The target is a carrier domain-containing protein from Desulfovibrionaceae.

Target sequence: MEKIVNKILAEYAELGADFDNSTPFIELGGWDSLKHVRFILDLEKELKIRMTPEQLIACTSVENTISAIKL

Starting nanobody, numbered sequentially along the chain: EVQLQASGGGLVQAGGSLRLSCAASGRTLRNKFMAWFRQAPGKEREFVTAIYEFLGIKSYTDSVKGRFTISRDNAKNTVYLEMNSLKPEDTAVYYCATPRNPPSLYFRDEGAYDYWGQGTQVTVSS

Predicted starting complex, target first:
């Protein structure tokens, strides 16, 4: 799970040396709402899932995203 | 710090409508997340609705779905709660709130919120 999330995330942002699973996506350089939407769509496609609005709201870091998916 | 000002409350008959506003000022929060809670007399504060403005994603508690709409004016740093088909059980003080950190699955818990506005009273008569 973590590897999949990080692989997709790297398509839209550079993950610096101080990046970890708790880093808010909005702190990533160049992150914007379009990249966030594309990240979500790629993730849903890869995992073959459709997230609820509540799950989508929680996709704010790698760890929060993993927690949201497991529900 | 962040300061929140809720307004637009009042007295309305059942079936009526009101529009609440929550204006934010002070330090800009990167999370762009705002929620409405309400507290009826003698009851605990409960989650009503939230918007993650960054994505335009909204969440509503079941009892208000289809009747309440949360929205945001990007230019004014203001969140609105449009309340339609009001019922006496909607009578409460309505509070807006925002967290310091990006939201998690626990965003419906009042403990997830660090900044709270003063409330605005909504009274729905039968």
């Amino acid at each position: 799970m973590e590897k999949i999330v990080n692989k997709i995330l790297a398509e839209y942002a550079e993950l610096g040396a101080d990046f970890d699973n708790s880093t808010p996506f909005i702190e990533l350089g160049g992150w914007d709402s379009l990249k966030h939407v594309r990240f979500i769509l790629d993730l849903e496609k890869e995992l073959k899932i459709r997230m609820t609005p509540e799950q989508l709201i929680a996709c704010t870091s790698v760890e929060n995203t993993i927690s949201a998916i497991k529900l | 710090e962040v300061q929140l000002q809720a307004s637009g409350g009042g007295l309305v008959q059942a079936g009526g409508s009101l529009r609440l506003s929550c204006a934010a000022s002070g330090r800009t929060l990167r999370n762009k997340f705002m929620a409405w809670f309400r507290q009826a007399p003698g009851k605990e504060r409960e989650f009503v609705t939230a918007i993650y403005e960054f994505l335009g994603i909204k969440s509503y508690t079941d009892s208000v779905k289809g009747r309440f709409t949360i929205s945001r004016d990007n230019a004014k740093n203001t969140v609105y709660l449009e309340m339609n088909s009001l019922k006496p059980e909607d009578t409460a003080v309505y509070y807006c709130a925002t967290p310091r950190n990006p939201p998690s699955l626990y965003f419906r818990d009042e403990g997830a919120y660090d900044y709270w506005g003063q409330g605005t009273q909504v009274t729905v008569s039968s």

The structures and binding effects described here are computed estimates, and none has been measured.

## Trial 1: Positions 57 and 112

What do I57->V in the binder's CDR2 and A112->K in its CDR3 do together? The variant outperforms the starting design in silico and becomes the parent, the design on which further mutations are made. The smaller valine still rests against target P53, L56 and I57, while position 112 has no steady contact before or after. Binder L105 also picks up target S67. Neither mutation can be credited separately.

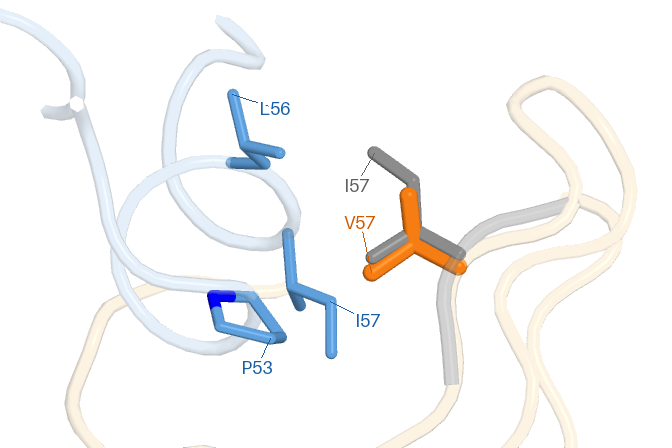
I57->V beside target P53, L56 and I57, with the old side chain gray, the new one orange and target residues blue. Dashes in these pictures mark polar contacts in a single prediction; the text counts only contacts that most of the models share.

## Trial 2: CDR1 and CDR2

How does the parent respond to R30->H and N31->I in CDR1, with Y52->N and S59->R in CDR2? Predicted affinity is far lower, so the parent stays. In the parent, R30 lies against target I26, N31 grazes it, Y52 covers target I57 and T60, and S59 hydrogen-bonds to target E54. The variant cannot be placed reliably. Swapping an aromatic ring for a small polar amide at 52 may contribute.

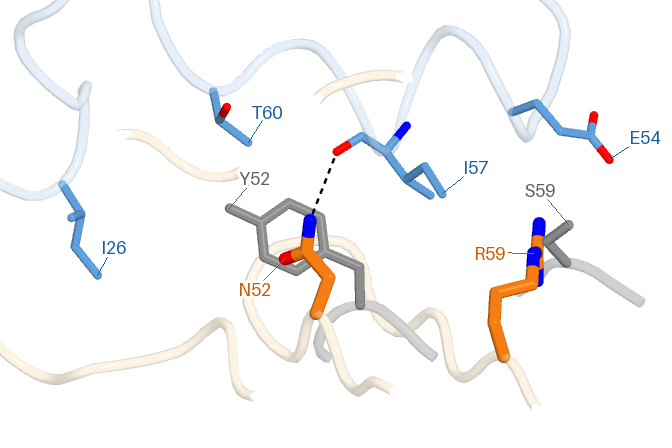
Y52->N and S59->R with target I26, E54, I57 and T60.

## Trial 3: Positions 59 and 102

What follows from S59->Q together with P102->T in CDR3? The variant scores far below the parent and is dropped. Glutamine lengthens the side chain that bonds to target E54, and threonine replaces a rigid ring seated on target P24 and T60. Either could disturb the fit, but no dependable complex emerges to show how.

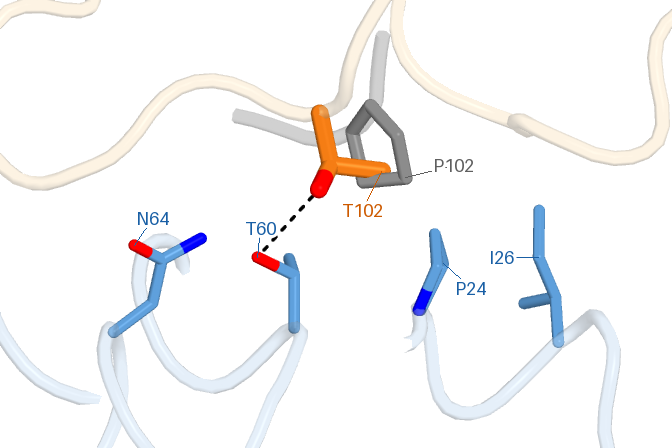
P102->T with target P24, I26, T60 and N64.

## Trial 4: Glycine in CDR3

What happens with S104->G alone? The modelled interaction gets weaker, and serine is kept. S104 only brushes target A58 and N64, and glycine does much the same, adding a faint touch on T60. The larger change is next door: binder P103 loses its packing on target I57 and T60 and its backbone hydrogen bond to T60. Glycine's flexibility probably loosens this stretch of the loop.

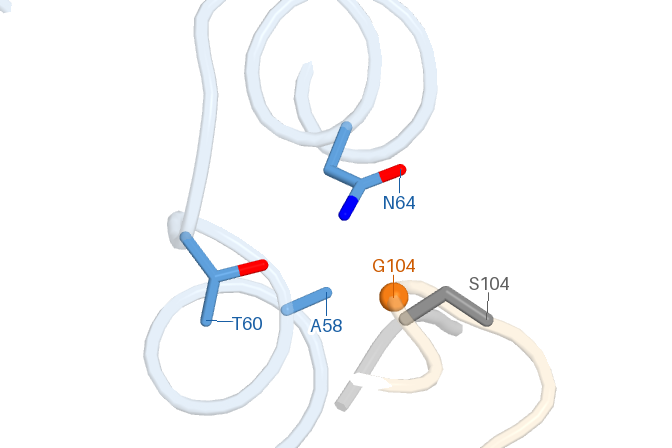
S104->G near target A58, T60 and N64.

## Trial 5: Position 101

Does N101->R in CDR3 make a difference? Predicted affinity is essentially unchanged, and the parent stays. Asparagine has no lasting contact with the target, and the longer arginine only skims target S22 and P24, while binder L105 loses target S67. The extra reach and positive charge seem to find no useful partner.

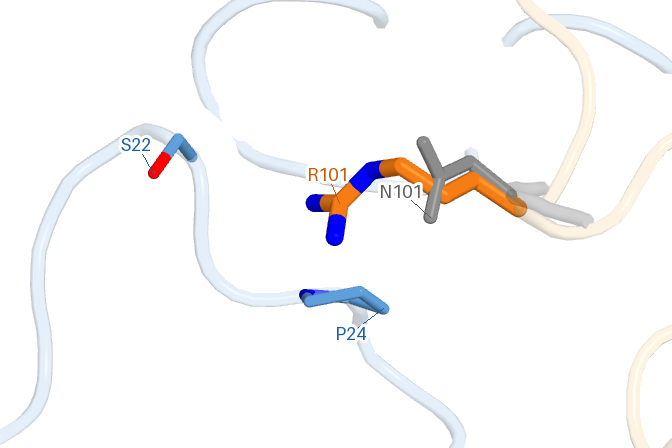
N101->R near target S22 and P24.

## Trial 6: Serine substitutions

What is the effect of R30->S with P102->S? The pair underperforms by a wide margin in silico and is discarded. A small polar side chain replaces both the long arginine lying on target I26 and the proline lying on target P24 and T60. Lost packing is a plausible cause, though the variant's placement is too uncertain to confirm it.

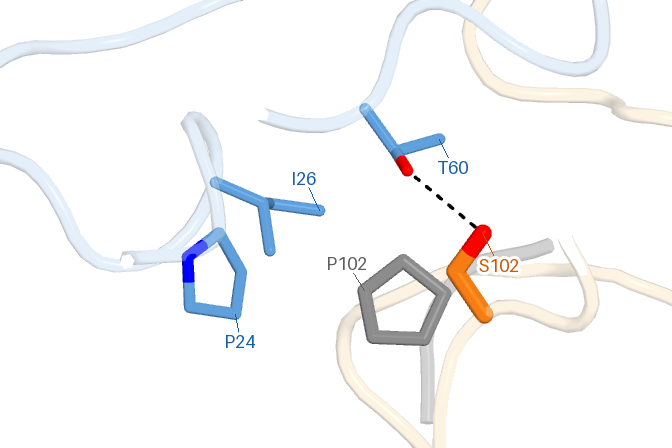
P102->S with target P24, I26 and T60.

## Trial 7: Across the CDRs

How do N31->H, S59->Q, S104->A and L105->M fare together? They score far below the parent, which is retained. N31 and S104 barely meet the target, but S59 bonds to target E54 and L105 spreads across target A58, S67, A68 and L71. The variant has no trustworthy binding geometry. It shares S59->Q with trial 3, which casts suspicion on glutamine there without isolating it.

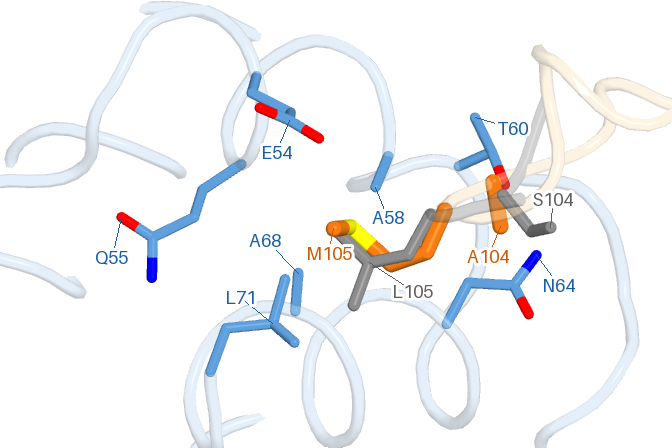
L105->M and S104->A with target E54, A58, T60, N64, A68 and L71.

## Trial 8: CDR2 and CDR3

What comes of V57->I, S59->R, P102->L and S104->T? The variant scores about level with the parent and is not adopted. R59 turns the hydrogen bond with target E54 into a salt bridge and touches target P53, L102 keeps proline's partners, and T104 remains peripheral. Binder L105 and R108 also gain packing on E54.

On the other side, the restored isoleucine lacks valine's contacts with target P53 and L56. Binder Y52 loses target T60, F54 loses target W31, and P103 loses its backbone bond to T60. Gains and losses may cancel, so arginine at 59 and leucine at 102 are tolerable at least in this combination.

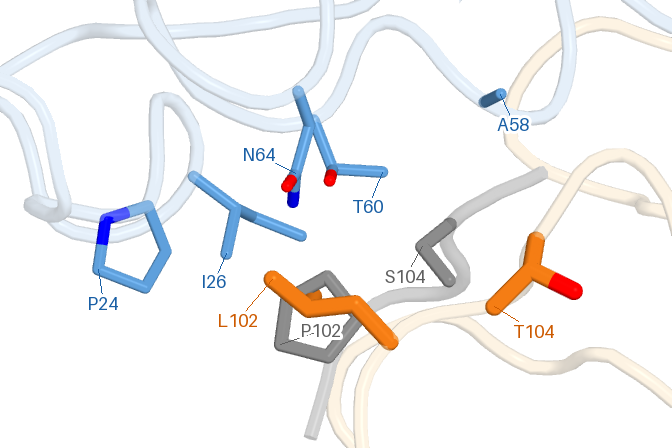
P102->L and S104->T with target P24, I26, A58, T60 and N64.

## Trial 9: Position 55

What does L55->I in CDR2 do? Predicted affinity is higher, and this variant becomes the parent. Leucine contacts target H36, whereas isoleucine also reaches target L56. New hydrogen bonds appear as well, from binder R30 to the backbone of target I26 and from the backbone of binder F54 to target S33. The two side chains are the same size, so isoleucine's earlier branch probably fits better between these helical residues and helps seat the loop.

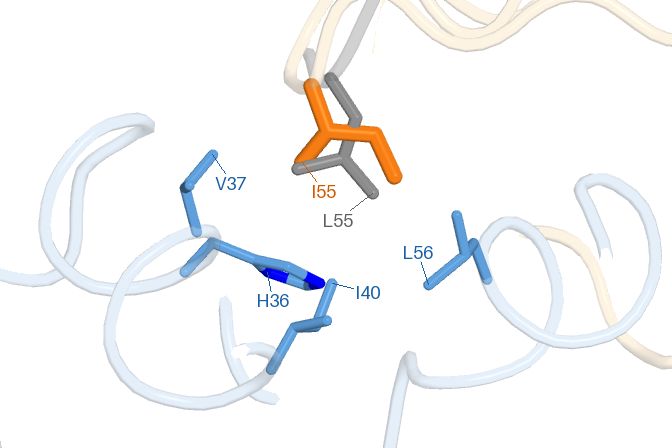
L55->I with target H36, V37, I40 and L56.

## Trial 10: Position 104 beside I55

How does S104->G behave now that the parent carries I55? The modelled interaction gets much weaker, and serine stays. Glycine again makes only glancing contact with target A58, T60 and N64. Binder P103 again loses target I57 and its backbone bond to T60, and I55 also loses target L56. A looser CDR3 seems able to affect the seating of CDR2.

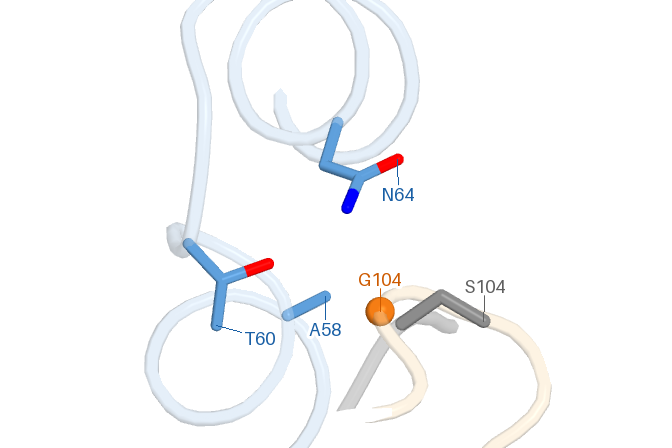
S104->G beside target A58, T60 and N64.

## Trial 11: The phenylalanines and CDR3

What results from F54->L, P102->S, S104->A and F107->L? The variant falls far below the parent in silico and is set aside. Binder F54 nestles among target I26, W31, D32, S33 and H36, while F107 lies over target E54 and I57. Leucine offers less surface than either ring. However, the mutations at 102 and 104 also alter the loop near target T60, and without a credible complex the causes cannot be separated.

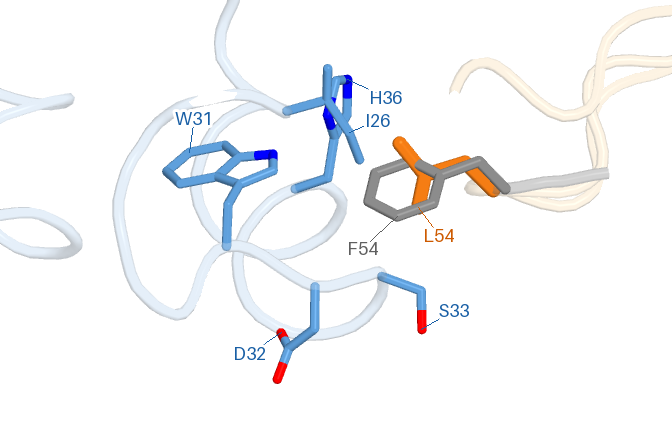
F54->L with target I26, W31, D32, S33 and H36.

## Trial 12: Ring side chains

What do N31->F, Y52->F, L105->P and R108->Y do as a set? They outperform the parent in silico, and all are carried forward. F31 still only grazes target I26. F52 keeps tyrosine's contacts with target I57 and T60, suggesting that the hydroxyl is dispensable. P105 holds target A58 and S67 but exchanges A68 and L71 for N64, and Y108 packs against target E54 where arginine formed a salt bridge. Proline may stiffen CDR3 in a useful shape, though no single mutation can claim the gain.

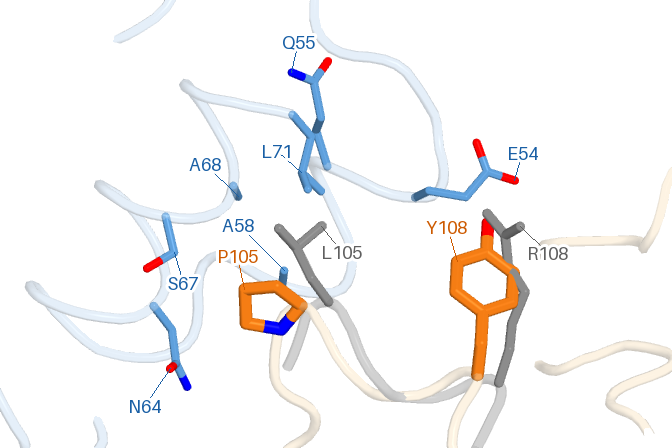
L105->P and R108->Y with target E54, A58, N64, S67, A68 and L71.

## Trial 13: Positions 55, 59, 104 and 108

Where do I55->V, S59->R, S104->G and Y108->F leave the design? Its predicted affinity is far lower, and the parent stands. Valine shortens the side chain now touching target H36, V37 and L56, while the mutations at 59 and 108 both alter partners of target E54. The new contacts cannot be read with confidence. S104->G is unfavorable by itself in earlier parents, so this result says little about the others.

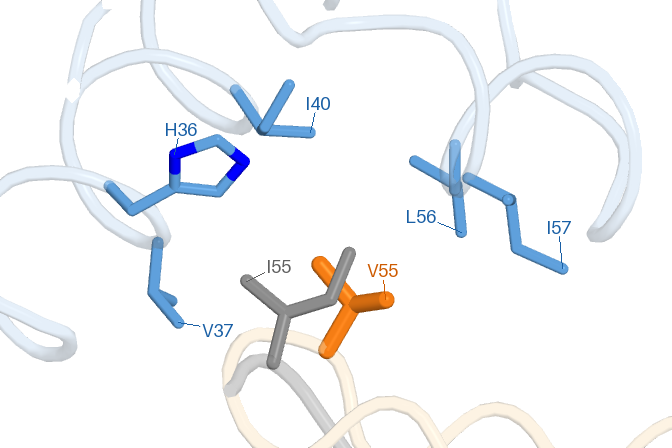
I55->V with target H36, V37, I40, L56 and I57.

## Trial 14: Position 102

What is the effect of P102->I alone? It scores far below the parent, so proline remains. Isoleucine still packs on target P24 and T60, and binder F31 moves into firmer contact with target I26. However, binder F54 loses its backbone bond to target S33, and Y108 loses target E54. Since leucine is tolerated amid other mutations in trial 8, proline is not strictly required. Isoleucine's branch close to the backbone may shift the loop and the way the binder sits.

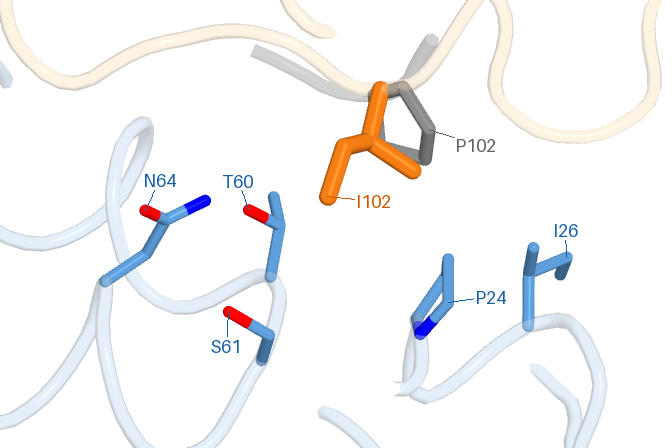
P102->I with target P24, I26, T60, S61 and N64.

## Trial 15: Positions 30 and 103

How does the design take R30->T and P103->H? It underperforms heavily in silico, and both mutations are dropped. In the parent, R30 packs on target I26 and bonds to its backbone, a reach that threonine probably lacks. P103 sits on target I57 and T60 with a backbone bond to T60, an arrangement a bulkier histidine could disrupt. No reliable binding mode is found to distinguish these possibilities.

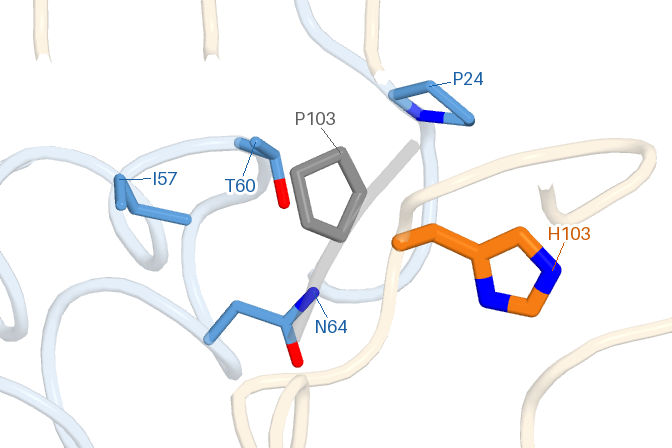
P103->H, with the variant laid onto the parent's pose, near target P24, I57, T60 and N64.

## Trial 16: Positions 33, 54, 105 and 108

What happens when F33->L and F54->P accompany the reversions P105->L and Y108->R? The modelled interaction gets weaker, and the parent is kept. L33 only brushes target I57, where phenylalanine packed. P54 keeps the backbone bond to target S33 but gives up the ring's packing from I26 to H36, although binder F52 now reaches H36.

L105 regains target A68 and L71 at the expense of N64 and S67, and R108 restores the salt bridge to target E54. Binder R30 loses its hydrogen bond and S59 its packing on E54. Lost aromatic packing plausibly contributes, but the reversions may too.

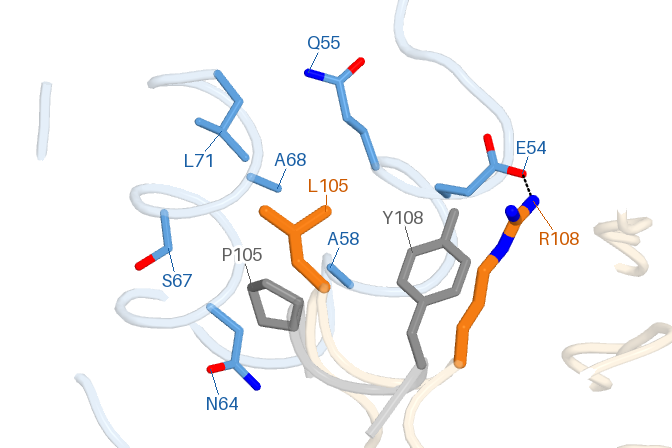
P105->L and Y108->R with target E54, A58, N64, S67, A68 and L71.

## Trial 17: Tyrosine in CDR3

What does S104->Y do on its own? Predicted affinity is much lower, and serine stays. Serine lightly touches target A58 and N64, whereas the tyrosine variant has no well-defined position on the target. A large ring may crowd the helix around N64. Together with the glycine results, and threonine's apparent tolerance in trial 8, this suggests that the position suits a small side chain.

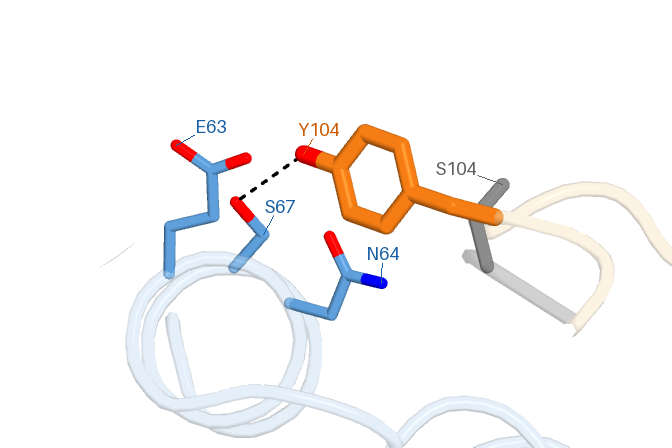
S104->Y near target E63, N64 and S67.

## Trial 18: Positions 33, 57, 104 and 108

How do F33->V, V57->D, S104->Q and Y108->F compare with the parent? They score far below it and are not kept. Valine removes a ring from target I57, and aspartate brings a charge to the nonpolar patch of target P53, L56 and I57. Glutamine enlarges position 104, and phenylalanine removes the hydroxyl of the ring on target E54. Burying aspartate is likely to be costly, but the complex is too uncertain to assign blame.

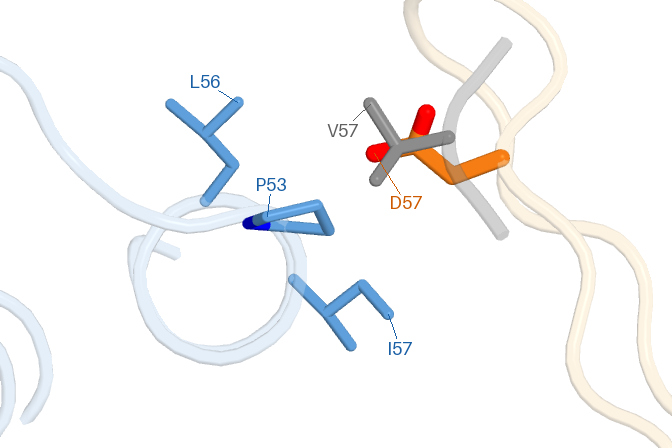
V57->D with target P53, L56 and I57.

## What this target wants

The best design comes from trial 12 and far outperforms the starting nanobody in silico. It carries N31->F, Y52->F, L55->I, I57->V, L105->P, R108->Y and A112->K.

Final sequence: EVQLQASGGGLVQAGGSLRLSCAASGRTLRFKFMAWFRQAPGKEREFVTAIFEFIGVKSYTDSVKGRFTISRDNAKNTVYLEMNSLKPEDTAVYYCATPRNPPSPYFYDEGKYDYWGQGTQVTVSS

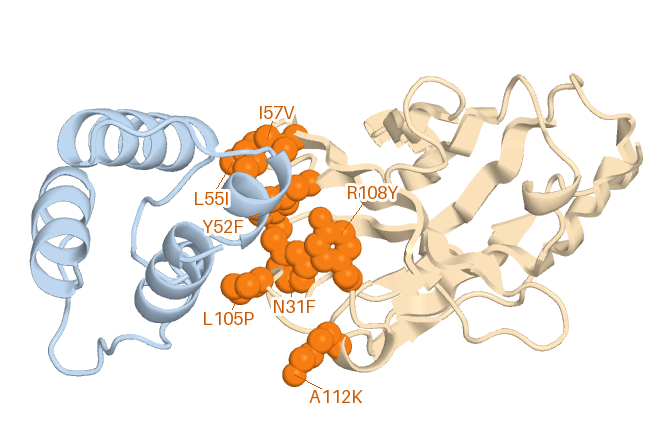
The final complex, with the target pale blue, the binder pale orange and side chains that differ from the start as orange spheres.

The predictions favor nonpolar cover for target I57, supplied by binder F33, F52, V57, P103 and F107. Beside it, they favor an aromatic ring at binder 54 among target I26, W31 and H36, and isoleucine at 55 against target H36, V37 and L56. L55->I is the only gain traced to a single mutation.

In CDR3, the predictions favor a firmly shaped stretch of P102, P103, S104 and P105 running past target P24, T60 and N64, with a backbone hydrogen bond to T60. Target E54 is met by a hydrogen bond from binder S59 and packing from F107 and Y108, with no evident need for a salt bridge. Binder R30 supplies a long hydrogen-bond donor to the backbone of target I26.

The clearest things to avoid in these predictions are glycine or tyrosine at binder 104 and isoleucine at 102. Shrinking the aromatic residues, replacing R30 or P103, and introducing glutamine at 59 or aspartate at 57 also look unfavorable, although that evidence comes only from combined mutations.